# Side-chain replacements in a minibinder for Aquaporin Z

Target, Aquaporin Z from Streptococcus (possibly one domain of it): MKEFLMEKIQTSQPYTNAELAWLLENIGHPVPAIRDELVYASFCHIFLEGLVTREQAQSLLQFSQETSPLSLESSTLK

Starting binder, 71 residues: MSALEELKKELKTENEIKQLTFLLISSAIYPKASKKMRKRIKRDFYRAVNKSLKDKKLKRKLKRLMREEMN

Computed backbone of the complex, before any changes:
Amino acid sequence: MKEFLMEKIQTSQPYTNAELAWLLENIGHPVPAIRDELVYASFCHIFLEGLVTREQAQSLLQFSQETSPLSLESSTLK
Amino acid sequence: MSALEELKKELKTENEIKQLTFLLISSAIYPKASKKMRKRIKRDFYRAVNKSLKDKKLKRKLKRLMREEMN
Repeated sequence: MKEFLMEKIQTSQPYTNAELAWLLENIGHPVPAIRDELVYASFCHIFLEGLVTREQAQSLLQFSQETSPLSLESSTLK
Repeated sequence: MSALEELKKELKTENEIKQLTFLLISSAIYPKASKKMRKRIKRDFYRAVNKSLKDKKLKRKLKRLMREEMN
């Protein structure tokens, strides 16, 4: 998944729910190349170019609401 | 009622929902990011909000929330 998404940032293709879920799971990844250069860069790419559907944007918001504001990756916090 | 919950009531368009989602995701990454990346995250959010939203009241609320979460 990681290597696939690294290539996908160079495209303008829509993102699938599985790809978005993977990105969400890796928001707090300890490796900067993954956290900053892959995960953040992917979301930046997505939201600036509109590469998600209305339904996907709502799902992302729901994930943000269901997790602690401190962590989206592990649910080990509060 | 928190500032986040007040903003949710005002979000009507797909684009407004996307900006809140982008803020929440960015705020989760921000404390773990390098100093250089944290500056980029703030800049990218200000640009996205200013470019994509017309409601000045909503823009102020989002920018205020950003400062609280990424300070």

The site is mostly helical. Binder helix 2 lies across a hydrophobic patch of target Phe43, Phe47, Leu60 and Leu61, while helix 3 meets target Asp36 and Tyr40. Every structure and effect on binding described here comes from computation, not experiment.

Each mutant is compared with the parent, the best design so far. Replacements are always in the binder.

## Lys18Tyr/Leu24Gln

Problem: What happens when helix 2 gains an aromatic ring and an amide?

Solution: The pair is predicted to stabilize the complex greatly, and the mutant becomes the parent. Tyr18 keeps lysine's contact with target Phe47 and hydrogen bond to the Val52 backbone, while also covering Gly50 and Ala57. Gln24 still touches target Leu61 but adds hydrogen bonds, impossible for leucine's side chain, to the Ser64 and Ser68 backbones. Either replacement could be responsible.

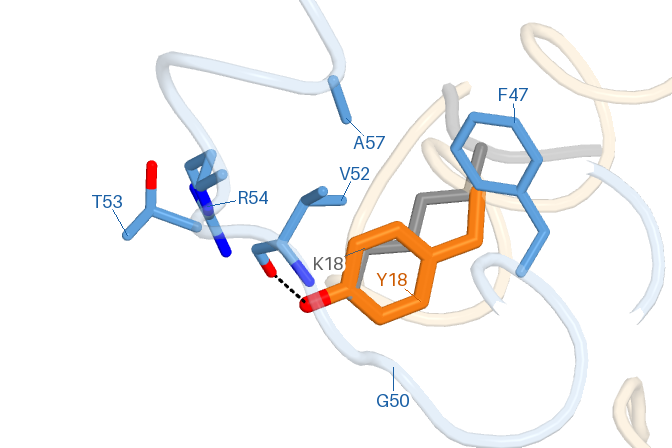
Lys18Tyr near target Phe47, Val52 and Ala57, with the old side chain gray, the new orange and target residues blue. Only one of the repeated predictions is pictured each time, with dashes for its possible hydrogen bonds; only those that persist from model to model count as bonds in the text.

## Ser2Asp/Arg40Asn

Problem: How does shifting charge at the N-terminus and in helix 3 play out?

Solution: The mutant ranks far lower. Asn40 gives up arginine's salt bridge to target Glu37, a plausible cost. Asp2 has no lasting contact, and the binder's N-terminal hydrogen bonds to target Leu72 and Ser74 disappear.

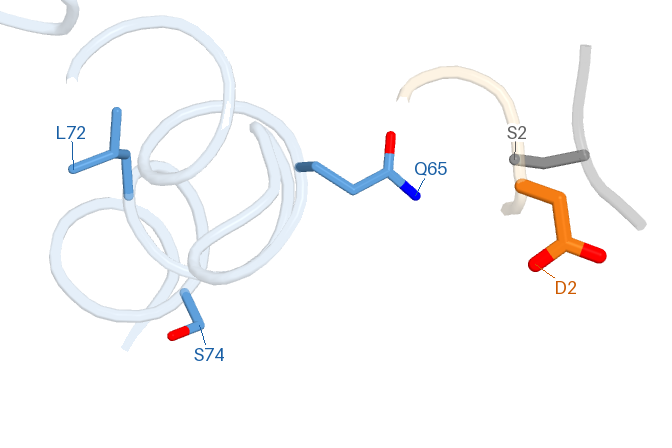
Ser2Asp with target Gln65, Leu72 and Ser74.

## Ala28Leu/Asp44Phe

Problem: What do larger hydrophobic groups do in helices 2 and 3?

Solution: They bring a large predicted loss. Leu28 reaches further than alanine, but largely onto polar target residues: Ser64, Thr67 and Ser68. Phe44 meets target Cys44 and Leu48 yet forfeits aspartate's hydrogen bond to Tyr40. The added packing may not repay that bond.

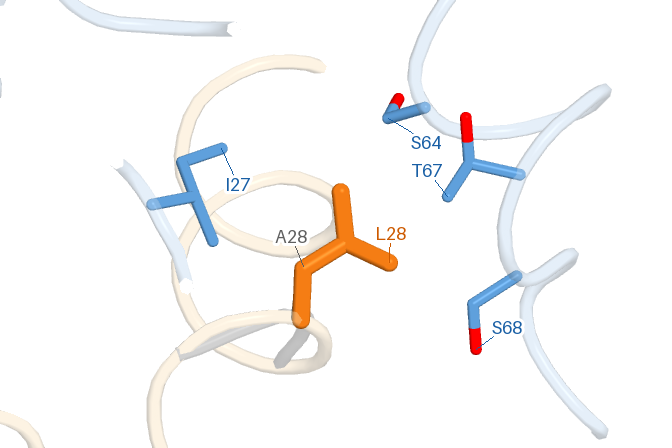
Ala28Leu beside target Ile27, Ser64, Thr67 and Ser68.

## Ala3Phe/Glu14Tyr/Lys32Gln

Problem: How do two rings and an amide fare in helices 1 and 2?

Solution: Together they are predicted to destabilize the complex sharply. Phe3 loses alanine's hold on target Leu72 and Leu77, perhaps because of its bulk. Tyr14 adds a hydrogen bond to the target's Val52 backbone, and Gln32 keeps the backbone bond to target Arg35, so neither is an obvious cause.

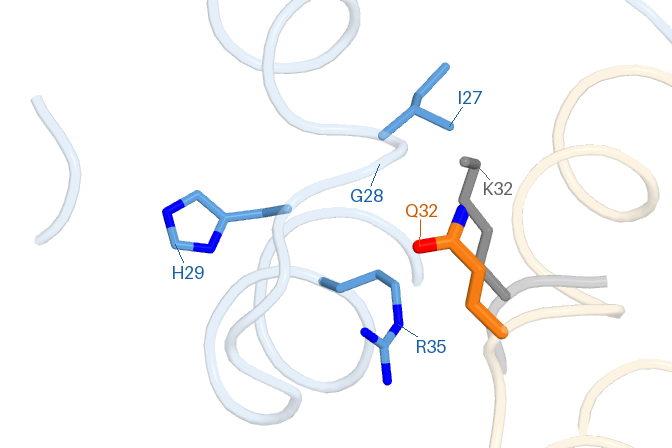
Lys32Gln near target Gly28 and Arg35.

## Glu6Leu/Tyr18Ile/Glu68Ala

Problem: What if three side chains become aliphatic?

Solution: The result ranks lower. Ile18 retains only target Phe47, losing Gly50, Ala57 and the Val52 hydrogen bond, which suggests that hydrophobicity alone is insufficient here. Leu6 and Ala68 keep their predecessors' contacts.

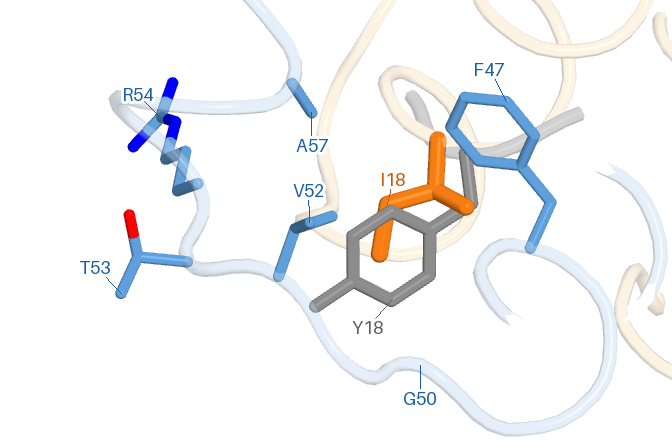
Tyr18Ile with target Phe47, Gly50, Val52 and Ala57.

## Ile17Glu/Tyr18Asn/Leu20Phe

Problem: How does helix 2 respond to an acid, a short amide and a ring?

Solution: A large predicted loss follows. Glu17 turns packing against target Arg54 into a salt bridge, and Phe20 stays on target Leu61. Asn18, however, only grazes target Phe47 and Ala57; it is probably too short to fill tyrosine's place.

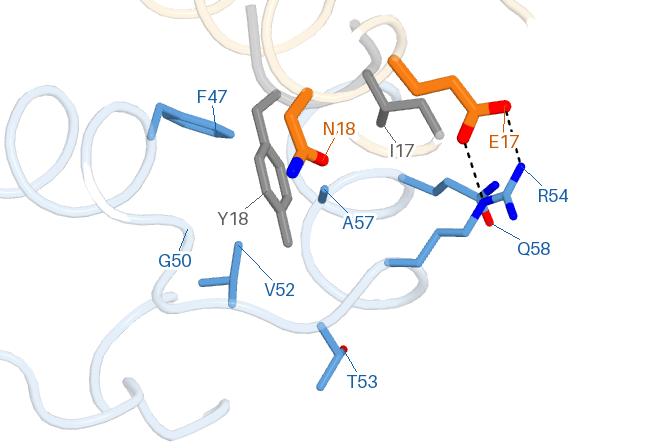
Tyr18Asn and Ile17Glu near target Phe47, Arg54 and Ala57.

## Lys8Leu/Glu69Leu

Problem: What comes of trading charges for leucines in helices 1 and 4?

Solution: The trade is predicted to destabilize the complex. Leu8 touches target Leu61 as lysine does. Leu69 stays against target Leu70 but cannot reproduce glutamate's hydrogen bonds to the Ser71 and Leu72 backbones, a possible cause.

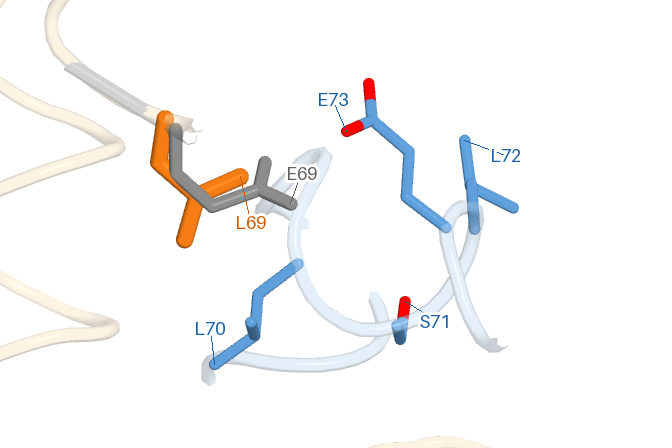
Glu69Leu alongside target Leu70, Ser71 and Leu72.

## Tyr18Gln/Lys32Arg/Met37Phe

Problem: Where does this trio in helices 2 and 3 rank?

Solution: It ranks far below the parent. Arg32 adds a hydrogen bond to the target's Gly28 backbone, and Phe37 keeps methionine's partners. Gln18, like isoleucine, holds only target Phe47. Each substitute for Tyr18 covers less surface, pointing to the ring's value, though none is tested alone.

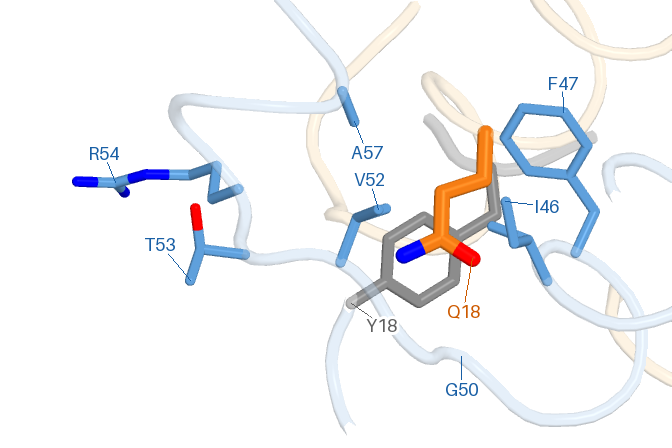
Tyr18Gln with target Phe47, Val52 and Ala57.

## Ile25Leu/Ile29Met

Problem: What is the effect of two conservative swaps in helix 2?

Solution: The predicted loss is large. Leu25 still meets target Phe43 and Phe47, adding Ser64, while Met29 keeps target Ile27 and Tyr40. The N-terminal hydrogen bonds vanish, but local contacts do not explain the result. Isoleucine's branched shape may simply fit better.

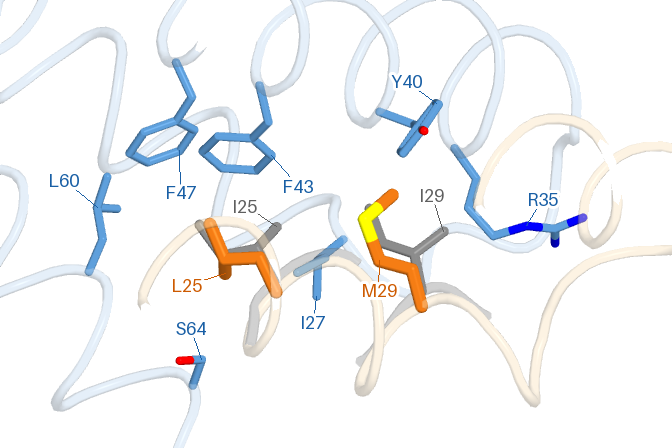
Ile25Leu and Ile29Met among target Ile27, Tyr40, Phe43 and Phe47.

## Glu6Met/Gln24Glu/Ser26Glu

Problem: What if helix 1 loses an acid and helix 2 gains two?

Solution: This is predicted to destabilize the complex strongly. Glu24 hydrogen-bonds to target Ser68 but loses glutamine's bonds to the backbone, perhaps because a carboxylate cannot donate to carbonyls. Met6 leaves target Ser74, and Glu26, like serine, only brushes target Tyr40.

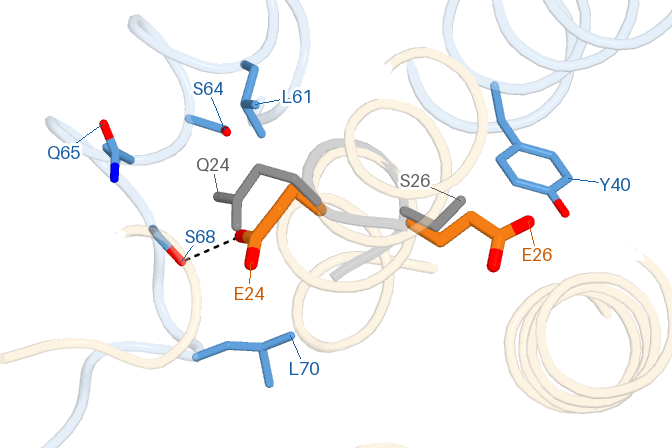
Gln24Glu and Ser26Glu with target Tyr40, Ser64 and Ser68.

## Leu4Phe/Glu14Thr/Leu58Ile

Problem: How do a ring, a hydroxyl and a leucine isomer fare across three helices?

Solution: They yield a predicted gain and form the new parent. Phe4 offers a broader face to the same target residues, Leu61 and Gln65. Thr14 adds a hydrogen bond to target Arg54, where glutamate only packs; position 58 stays off the interface. Binder Glu5 and the Lys12 backbone also gain bonds, to target Gln65 and Arg54 respectively. No single replacement can be credited.

The N-terminal hydrogen bonds disappear here too, so their loss alone is a weak explanation for earlier results.

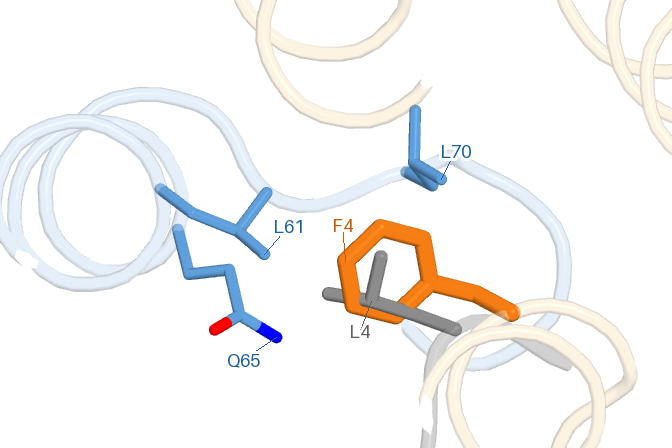
Leu4Phe near target Leu61, Gln65 and Leu70.

## Gln24Arg/Ile41Leu/Lys51Phe

Problem: What follows from an arginine in helix 2 and two hydrophobic replacements in helix 3?

Solution: The mutant ranks lower. Arg24 keeps target Leu61 but loses Ser64 and Gln65, suggesting a poorer fit than the shorter, neutral glutamine. Positions 41 and 51 keep much the same contacts.

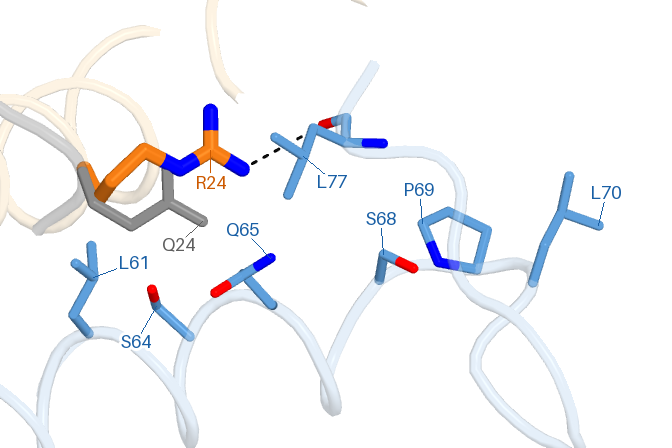
Gln24Arg with target Leu61, Ser64 and Gln65.

## Thr21Met/Ile41Tyr/Ala48Phe

Problem: How does extra bulk in helices 2 and 3 affect the ranking?

Solution: It drops steeply. Tyr41 gains a hydrogen bond to target Asp36, and Phe48 packs against target Cys44 and Leu48. Met21, however, loses threonine's contact with target Phe47 and its bond to the Ala57 backbone. Binder Ile25 also leaves Phe47, so methionine may crowd the patch.

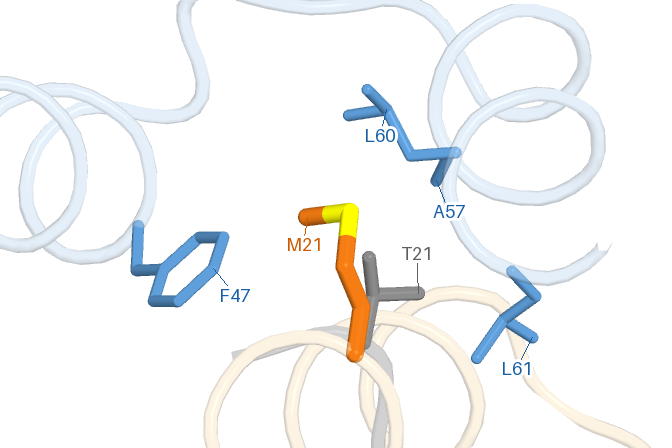
Thr21Met among target Phe47, Ala57, Leu60 and Leu61.

## Phe4Tyr/Phe22Ile/Ile25Met

Problem: What does reshaping three hydrophobic side chains do?

Solution: It produces a large predicted loss. Ile22 loses the ring's reach to target Tyr40 and Cys44. Met25 leaves target Phe47 for Ile27 and Leu60, and Tyr4 exchanges target Leu61 for Leu70. Looser packing on the hydrophobic patch is a likely cause.

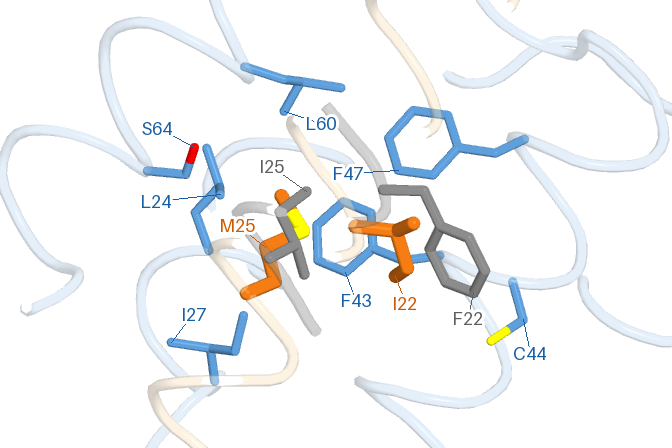
Ile25Met and Phe22Ile near target Phe43, Cys44, Phe47 and Leu60.

## Phe22His/Leu65Ile

Problem: How do a different ring in helix 2 and an isomer in helix 4 compare with the parent?

Solution: They are predicted to destabilize the complex. The smaller, more polar His22 retains only target Phe47, losing Tyr40, Phe43 and Cys44. Position 65 makes no lasting target contact either way, so position 22 is the likelier cause.

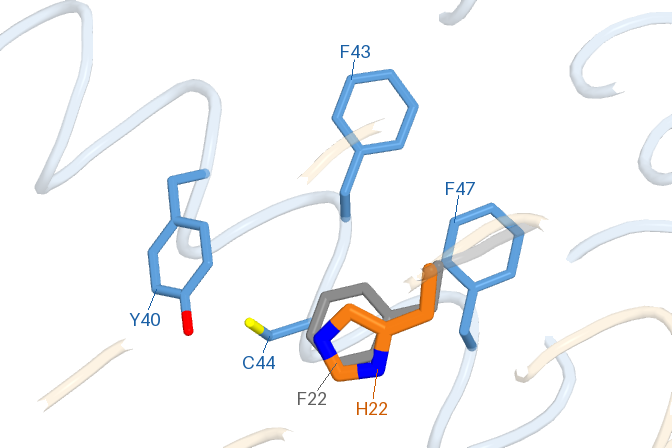
Phe22His with target Tyr40, Phe43, Cys44 and Phe47.

## Ile29Gln/Glu68Pro

Problem: What happens with an amide in helix 2 and a proline in helix 4?

Solution: The mutant ranks far lower. Gln29 hydrogen-bonds to target Asp36 and the Arg35 backbone but abandons isoleucine's nonpolar contacts with Ile27 and Tyr40. Pro68 lies off the interface, though it could disturb its own helix.

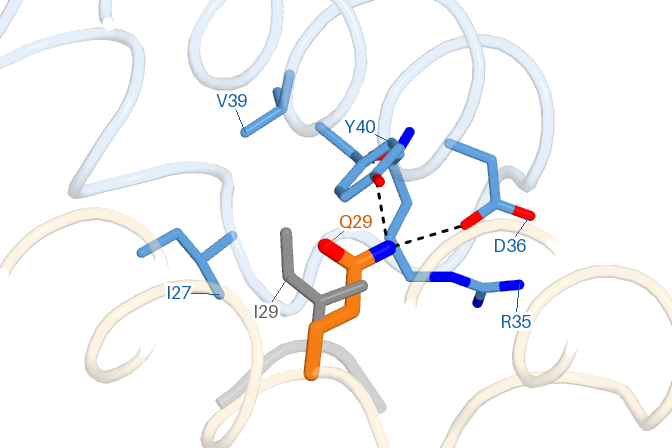
Ile29Gln near target Ile27, Arg35, Asp36 and Tyr40.

## Ala28Gln/Lys32Met/Asn71Gln

Problem: How do two glutamines and a methionine fare in helix 2 and at the C-terminus?

Solution: They are predicted to stabilize the complex and are carried forward. Gln28 touches target Ser68 and hydrogen-bonds to the Ser64 backbone, which may suit this polar edge better than alanine or leucine. Met32 keeps lysine's contacts without placing a positive charge beside target Arg35. Position 71 remains off the interface. Their separate contributions are unresolved.

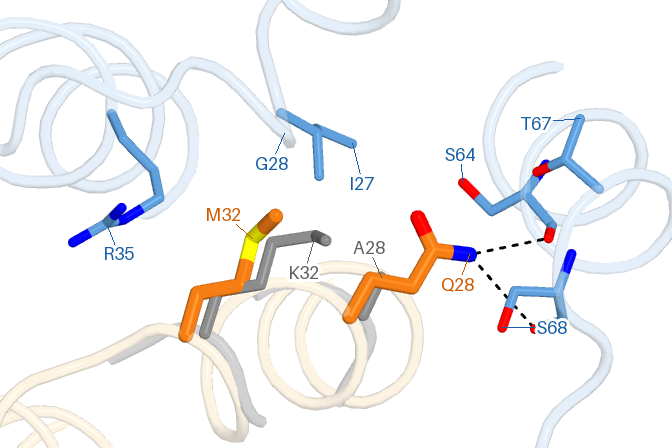
Lys32Met and Ala28Gln with target Gly28, Arg35, Ser64 and Ser68.

## The resulting design

The best design carries Leu4Phe/Glu14Thr/Lys18Tyr/Leu24Gln/Ala28Gln/Lys32Met/Leu58Ile/Asn71Gln. It ranks far above the start, and its interface is predicted with confidence.

Final sequence: MSAFEELKKELKTTNEIYQLTFLQISSQIYPMASKKMRKRIKRDFYRAVNKSLKDKKIKRKLKRLMREEMQ

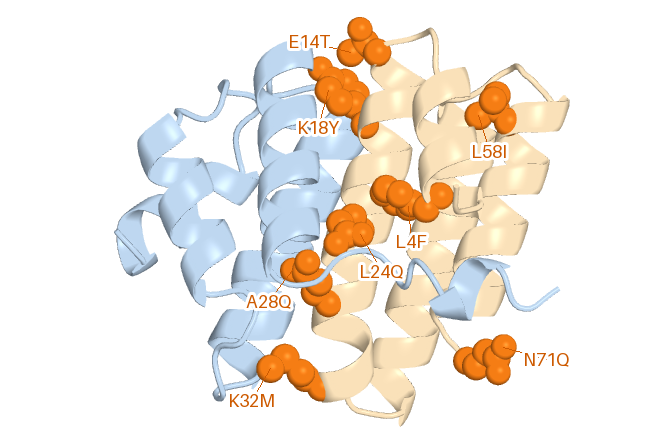
The final complex, with the target pale blue, the binder pale orange and side chains differing from the start as orange spheres.

## What this target wants

The predictions favor a closely fitted helix 2, although every mutant combines replacements, so individual preferences are inferences. Around target Phe47, they favor binder Tyr18 for its broad ring and backbone hydrogen bond, a small hydroxyl-bearing Thr21, an aromatic Phe22 and a branched Ile25. Binder Ile29 extends this packing to target Ile27 and Tyr40.

At the edges, they favor neutral hydrogen-bonding groups: binder Gln24 and Gln28 by target Ser64, and Thr14 by target Arg54. Binder Phe4 covers target Leu61, and uncharged Met32 sits beside target Arg35. In helix 3, Arg40 and Asp44 supply polar links to target Glu37 and Tyr40.

The predictions argue against removing the rings at binder positions 18 and 22, enlarging 21, charging 24, reshaping the isoleucines at 25 and 29, or trading established hydrogen bonds for hydrophobic bulk.